The surface this nanobody covers is a mostly helical patch on a sulfurtransferase from Candidatus Westeberhardia cardiocondylae. Its helices and neighbouring loops present aromatic rings interspersed with polar side chains. All the structures and binding outcomes that follow come from computation, and none has been measured.

Target sequence: MKSIKNVSVDSDGYLNNIFDWNKNIAIEIANCEGITLSEEHWKIINFFRSFYFHFNTLPSFRILVNKMLKEFENKKCNSCYLFYLFPGGPMKQAVKISGLPKQERCL

Starting nanobody: DVQLQESGGGLVQAGGSLRLSCAASGSVDSFWAMGWWRQAPGKEREFVARISNAGNTVLADSVKGRFTISIDSAENTLALQMNRLKPEDTAVYYCFAIDWTNYWGQGTQVTVSS

Predicted starting complex, target first:
Amino acid sequence: MKSIKNVSVDSDGYLNNIFDWNKNIAIEIANCEGITLSEEHWKIINFFRSFYFHFNTLPSFRILVNKMLKEFENKKCNSCYLFYLFPGGPMKQAVKISGLPKQERCL
Amino acid sequence: DVQLQESGGGLVQAGGSLRLSCAASGSVDSFWAMGWWRQAPGKEREFVARISNAGNTVLADSVKGRFTISIDSAENTLALQMNRLKPEDTAVYYCFAIDWTNYWGQGTQVTVSS
């Protein structure tokens, strides 16, 4: 089973090969970010990875928020809750934990 | 526990065609993506092509215009159509599938003679 010690990461902690990713790698990256992954984190990770493979690009923050409104049966699910889950920034931390390429700067 | 089995490899003259198939024990529609990597002797594995469960494809620059990747949901198989083959396409071709982890086939040899 692959560990973060045995896979290539860049200087910012992003996985260099997206095909090295598995759940254990995600947990290890999250631990380095100070995050203990919950079921809600895994739903967000699933969304990022499925979106990336479907569209060959990362979702925008607005797309993420809209998806979270549907996935969480909490009518108060909003951007504040995403920062609760990912205190260092939902887009940055979720992408890193999902083992996906760094977000492109053009919006 | 997903198992992947490649077939369709063999020897072909340069300029010829081959069609690789990959049979999966799980539903091909349930993965985020499936695809092909290859490894030539003495070289690292290199990406060839992938297809998402929505039908979106990505091909390596070295094979664009020559290779086509597809999923046959009825036969539960992944295919790679390889046209205008070159000696540098000689490699072991591995099927892969990805969801919460990565699954790899055993590989099938493709040899392109001049």

Numbering runs sequentially along each chain, without an antibody scheme. At the start, the binder's CDR1 lies against the target helix bearing N46 and F53, CDR2 meets target H54 and N56, and CDR3 covers target F19, W21 and K23. Both chains have an N56, so watch which is meant. Edits are always in the binder, and each design is built on and compared with the baseline, the best design so far.

The first design is N56T, in CDR2, where the asparagine hydrogen bonds to the backbone of target H54. It ranks better and becomes the baseline. Threonine keeps that bond, while binder W32 gains a hydrogen bond to target S50 and binder S52 settles against target F53. The benefit may come from a small shift in how the loops sit.

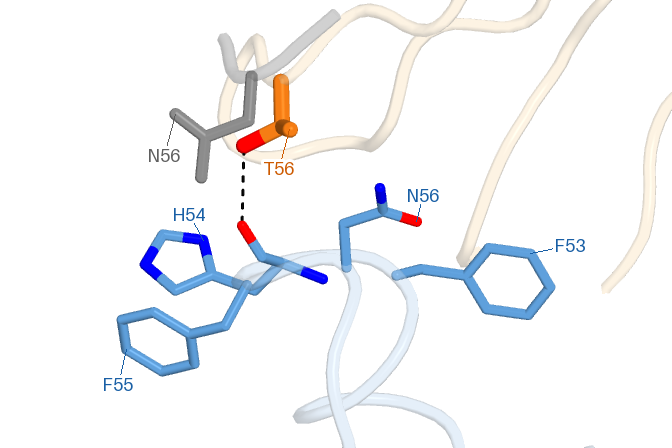
N56T beside target F53, H54, F55 and N56, with the old side chain gray, the new one orange and the target blue. Each close-up shows one of several predicted models, with close polar atoms joined by dashes; the text goes by what most predictions agree on, which may be fewer bonds.

Next comes A33V+S52F+T56I+I98P. Binder A33, S52 and I98 all touch target F53, I98 also meets target F19, and T56 bonds to the target H54 backbone. The result is a large predicted loss, with no reliable placement of the binder. Crowding around F53 or a proline distorting CDR3 could be responsible, but the edits cannot be separated.

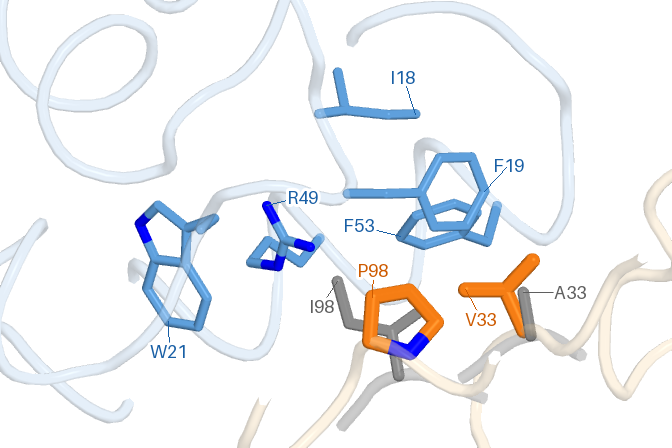
I98P and A33V, overlaid on the earlier pose, near target F19, W21, R49 and F53.

A54K+T56N changes the CDR2 alanine resting on target H54 and the threonine bonded to that histidine's backbone. This design underperforms in silico. Both new residues contact H54, and binder S52 now hydrogen bonds to it, but the contacts gained with N56T disappear, which may explain the decline.

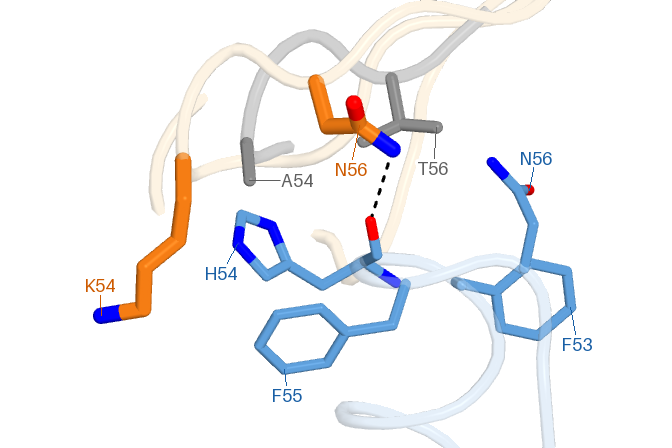
T56N and A54K beside target F53, H54, F55 and N56.

R50Y replaces a CDR2 arginine that lies against target F19 and F53 and hydrogen bonds to target N56. It scores below the baseline. Tyrosine keeps both aromatic contacts but makes no bond to N56, and a new contact there from binder V58 apparently does not compensate.

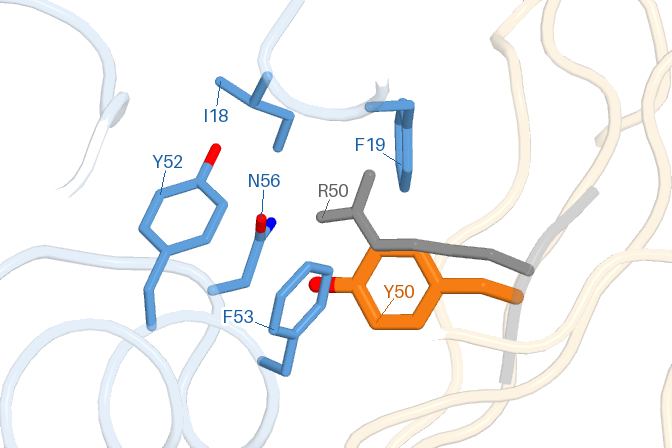
R50Y among target I18, F19, Y52, F53 and N56.

W32L alters the CDR1 tryptophan that nestles among target W21, N46, R49, S50 and F53 and hydrogen bonds to N46 and S50. The design is expected to be a much weaker binder, and its position on the target becomes uncertain. Leucine is hydrophobic too, but it probably cannot fill the space of the broad indole ring, and its side chain offers no hydrogen bond.

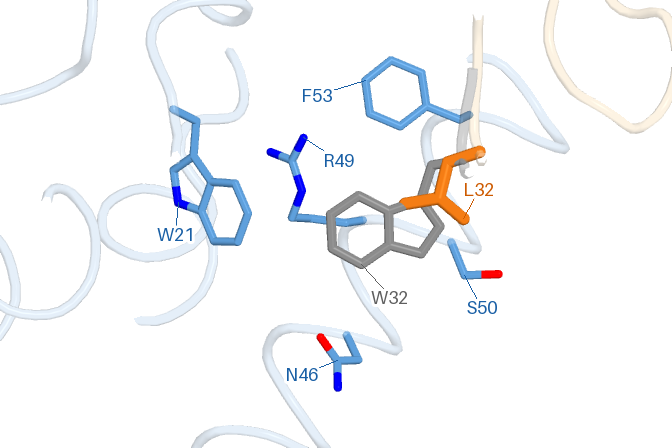
W32L among target W21, N46, R49, S50 and F53.

W32R puts arginine in place of the same tryptophan, with its ring contacts and bonds to target N46 and S50. It ranks far worse, again without a trustworthy complex. Arginine can donate hydrogen bonds, but it is flexible and brings positive charge near target R49. Together, these single edits suggest that the site needs the shape of the indole.

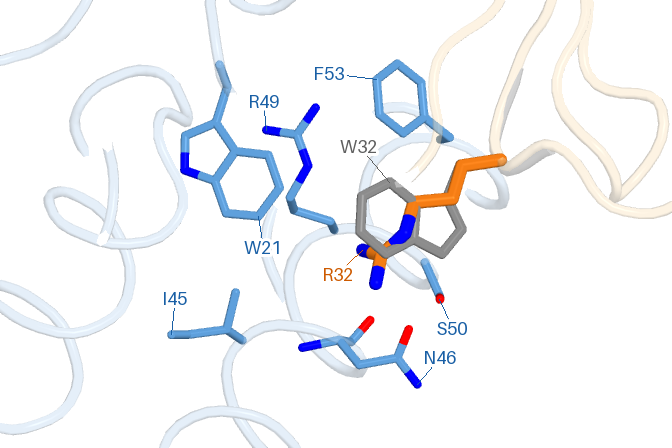
W32R, overlaid on the earlier pose, near target W21, N46, R49, S50 and F53.

D99S+T101Y changes CDR3 residues at the rim: both only graze target W21, and T101 also brushes target N22. This brings a large predicted gain, and both edits enter the baseline. S99 remains peripheral, whereas Y101 reaches target M1, N22 and K23 and hydrogen bonds to N24. The tyrosine's reach is the likelier explanation, though removing the aspartate's charge could also contribute.

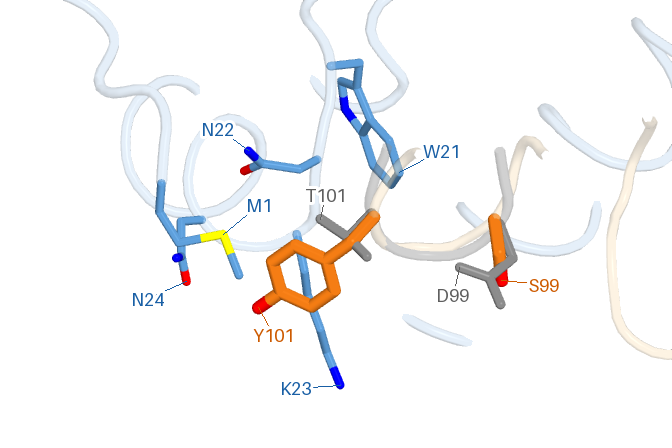
T101Y and D99S beside target M1, W21, N22, K23 and N24.

W32H+R50Y+S52W+N102T touches every CDR. Binder W32 fills its site by target N46, R50 and S52 flank target F53, and N102 hydrogen bonds to the backbone of target F19. The design scores far below the baseline and has no dependable binding position. Losing W32 could be enough, given the single edits there, so little can be learned about the others.

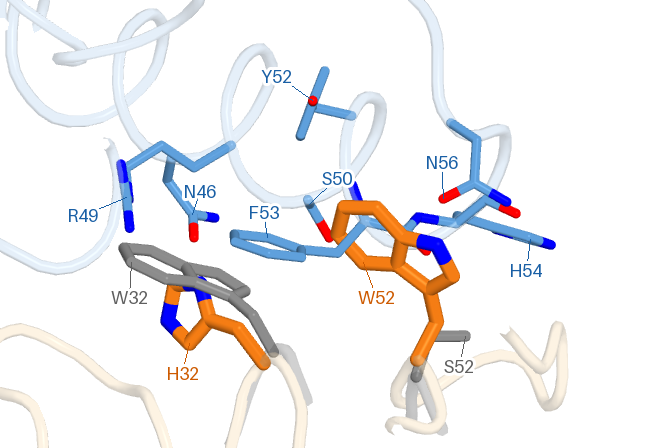
W32H and S52W, overlaid on the earlier pose, near target N46, R49, S50, F53 and H54.

A54K+T56N now returns on the baseline carrying Y101. Binder A54 and T56 both rest on target H54, with T56 bonded to its backbone. The ranking is essentially unchanged, and the baseline stays. The new residues preserve those contacts, while binder S52 turns from target F53 to H54. A pair that was costly earlier is neutral here, so its effect seems to depend on the rest of the binder.

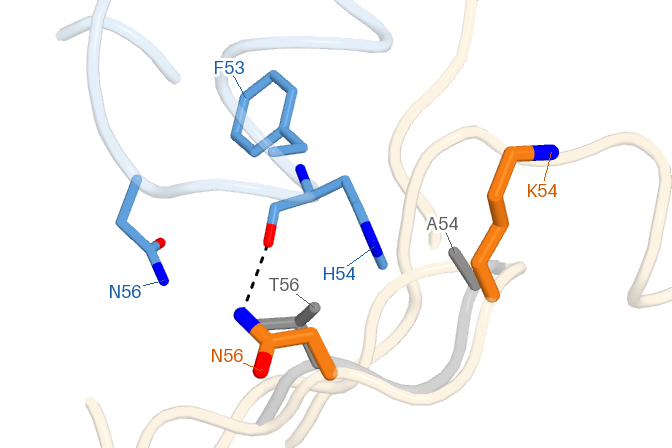
T56N and A54K beside target F53, H54 and N56.

R50Y+A54K+T56N+F96I combines that pair, at target H54, with changes to R50, which touches target F53 and bonds to target N56, and to F96, which leans on target F19. It outperforms the baseline in silico, and all its edits are carried forward. Y50 contacts F19 and F53 and this time bonds to target N56. K54 stays against H54, and binder N56 bonds to target N56 and the backbones of F53 and H54. I96 has no persistent target contact. Perhaps the smaller residue at 96 lets tyrosine settle differently beside F19, but no design isolates that effect.

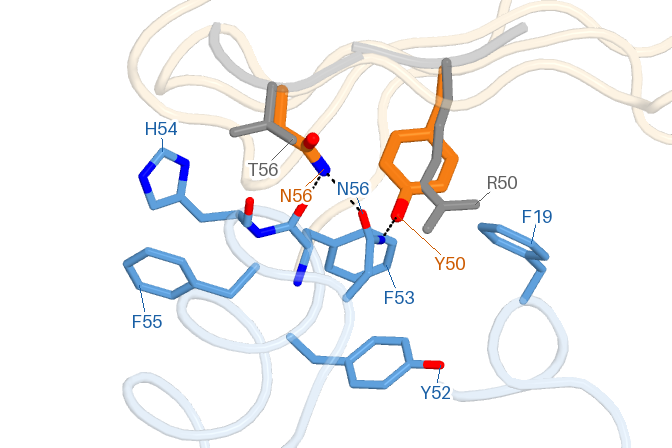
T56N and R50Y among target F19, Y52, F53, H54, F55 and N56.

In N56L+V58N+W100Y+N102M, binder N56 holds the hydrogen bonds just described, V58 skims target N56, and N102 bonds to the target F19 backbone. W100 lies among target W21, K23, W42 and N46, sharing a backbone hydrogen bond with K23. The predicted loss is large, and no convincing complex forms. Leucine and methionine cannot reproduce the asparagines' side-chain bonds, and tyrosine covers less surface than tryptophan; any of these could matter.

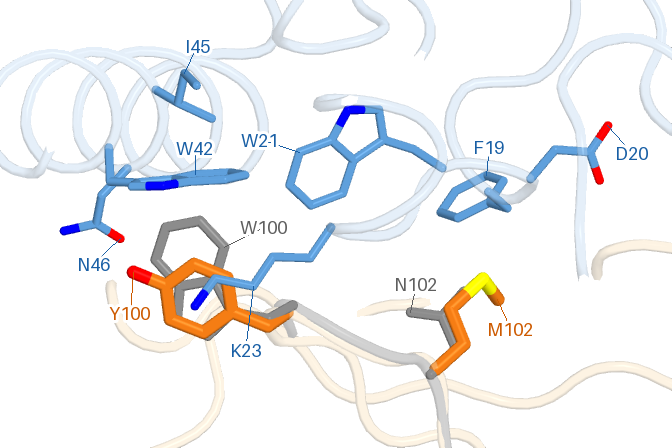
W100Y and N102M, overlaid on the earlier pose, near target F19, W21, K23, W42 and N46.

W32L+Y50R+K54S+Y101D changes the tryptophan by target N46, the tyrosine against target F19 and F53, the lysine on target H54 and the tyrosine along target N22, K23 and N24. It ranks far worse, leaving the binder's placement unresolved. W32L alone did the same earlier, so the other edits cannot be judged.

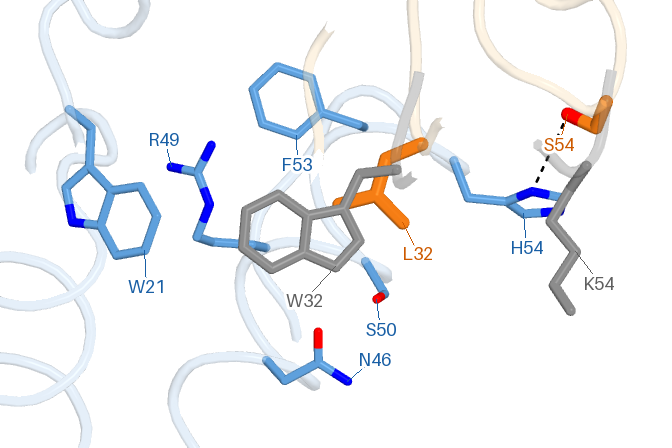
W32L and K54S near target W21, N46, R49, S50, F53 and H54.

Y50Q+S52G+Y101R+N102Q replaces binder Y50 and S52 beside target F53, Y101 along target N22 to N24, and N102 at the target F19 backbone. This is expected to be a far weaker binder, with no settled orientation. Exchanging both tyrosines for flexible polar chains plausibly weakens the modelled packing at opposite ends of the site, though the other edits may contribute.

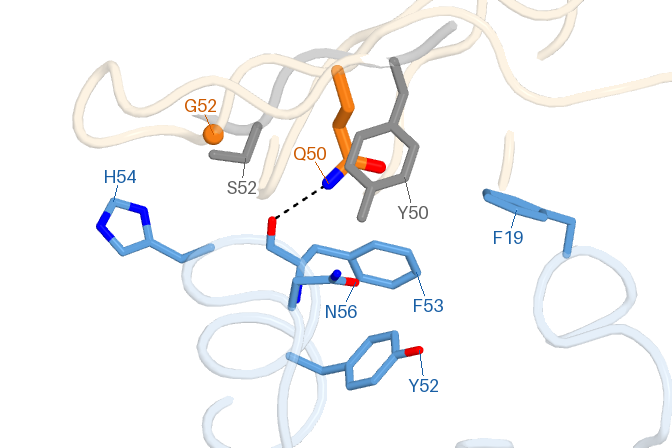
Y50Q and S52G near target F19, Y52, F53, H54 and N56.

I98N changes only the CDR3 isoleucine that contacts target F19 and F53. It scores far below the baseline. Asparagine still touches both rings and adds a hydrogen bond to target R49. Binder W32 and N102 also gain bonds, while Y101 loses hold of target N24. The likely cost is burying a polar amide against hydrophobic rings, a reminder that extra hydrogen bonds need not improve a design.

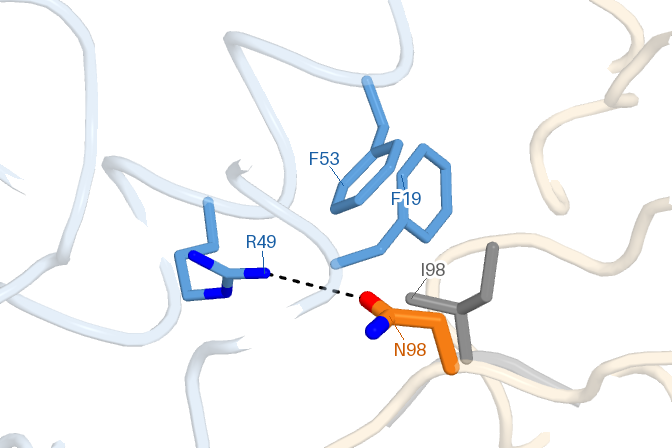
I98N beside target F19, R49 and F53.

Y50L+S52Y+K54I+Y101H edits the CDR2 residues facing target F19, F53 and H54, along with the tyrosine bonded to target N24. It underperforms badly in silico, and its docking is too uncertain to interpret. Both tyrosine hydroxyls are lost, and a bulky residue at 52 may crowd F53, but no single cause can be assigned.

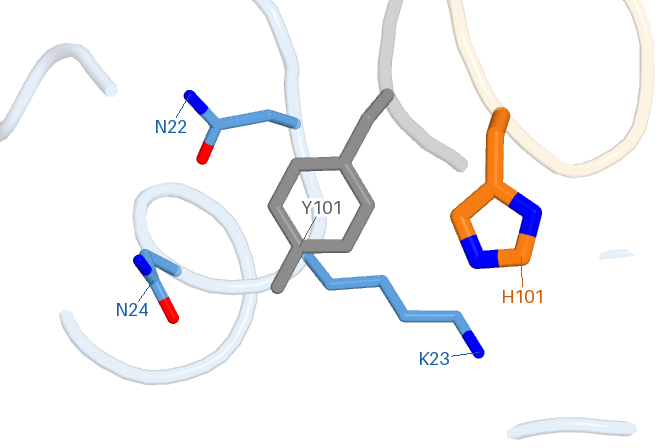
Y101H near target N22, K23 and N24.

A33I+Y101H enlarges the CDR1 alanine on target F53 and replaces the tyrosine lying along target N22, K23 and N24. The design ranks worse. I33 reaches both F19 and F53, but binder I98 loses contact with F53, as if displaced. H101 merely brushes target M1. Either crowding in the centre or the lost rim contacts could explain the result.

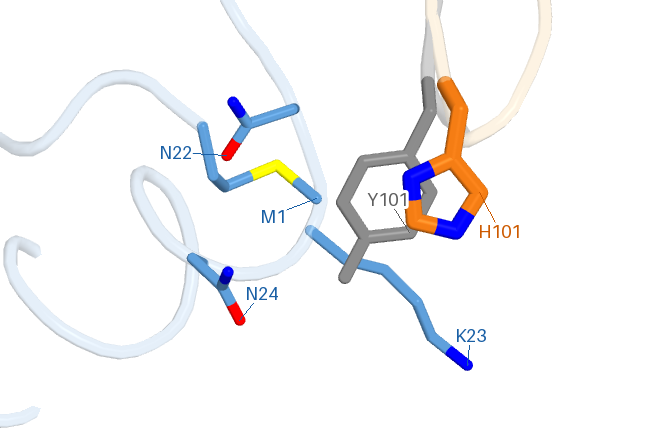
Y101H with target M1, N22, K23 and N24.

Y50R+Y101S exchanges the tyrosine that meets target F19, F53 and N56 and the one bonded to target N24. The outcome is a predicted loss. R50 keeps F53 and the bond to target N56 but misses F19, and S101 only grazes target W21 and N22. Binder S52 shifts toward H54, and binder N56 loses its bonds to target F53 and N56. Both ends of the interface seem to loosen, so neither edit takes sole blame.

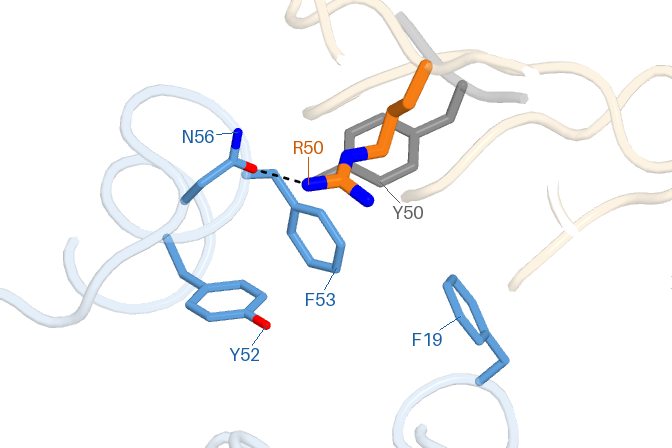
Y50R among target F19, Y52, F53 and N56.

S52T+V58H alters the serine against target F53 and the valine at the fringe of target N56. It scores far below the baseline. The new residues make much the same contacts, and binder W32 gains a bond to target S50. However, Y50 loses its bond to target N56, and binder N56 loses its bond to the F53 backbone and its packing against H54. Added bulk may disturb CDR2, though the contacts do not fully explain so large a drop.

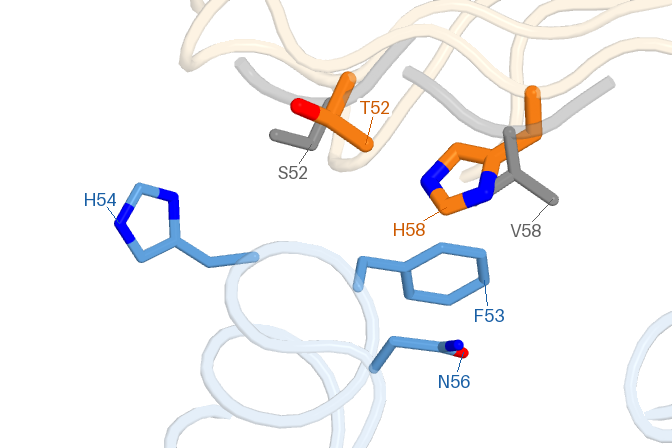
S52T and V58H beside target F53, H54 and N56.

The best design overall carries R50Y+A54K+F96I+D99S+T101Y, with position 56 back to its original asparagine. It ranks far better than the start, and its interface is predicted with confidence.

Final nanobody: DVQLQESGGGLVQAGGSLRLSCAASGSVDSFWAMGWWRQAPGKEREFVAYISNKGNTVLADSVKGRFTISIDSAENTLALQMNRLKPEDTAVYYCIAISWYNYWGQGTQVTVSS

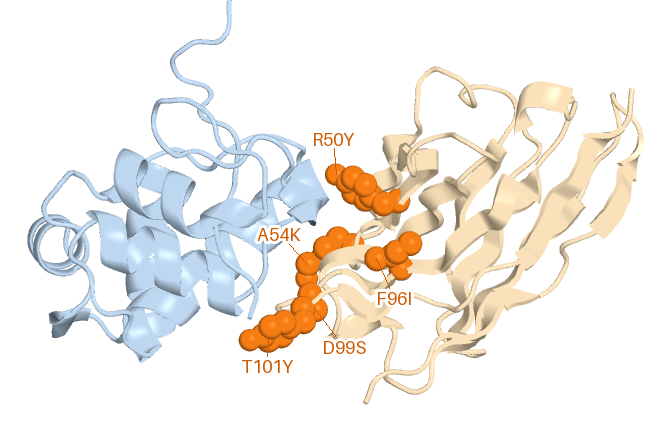
The whole final complex, with the target pale blue, the binder pale orange and side chains that differ from the start as orange spheres.

The predictions favor a binder that meets this target's exposed rings with well-fitted aromatic and hydrophobic side chains. The clearest preferences, supported by single edits, are tryptophan at 32, among target W21, N46, R49, S50 and F53, and a nonpolar residue such as isoleucine at 98, against target F19 and F53. Framework W37 also covers F19. In CDR3, the favored arrangement has tyrosine at 101 reaching target N22 to N24, with W100 against target W21, K23 and W42 and N102 bonded to the F19 backbone, although these positions were only changed in combination.

Around target F53, H54 and N56, the predictions favor small residues at 33 and 52 and a hydrogen-bonding asparagine or threonine at 56. Tyrosine at 50 is favored only in company, here with K54, N56 and I96. They argue against replacing W32, putting a polar group at 98 or giving up the reach of Y101 and, less directly, against adding bulk beside target F53.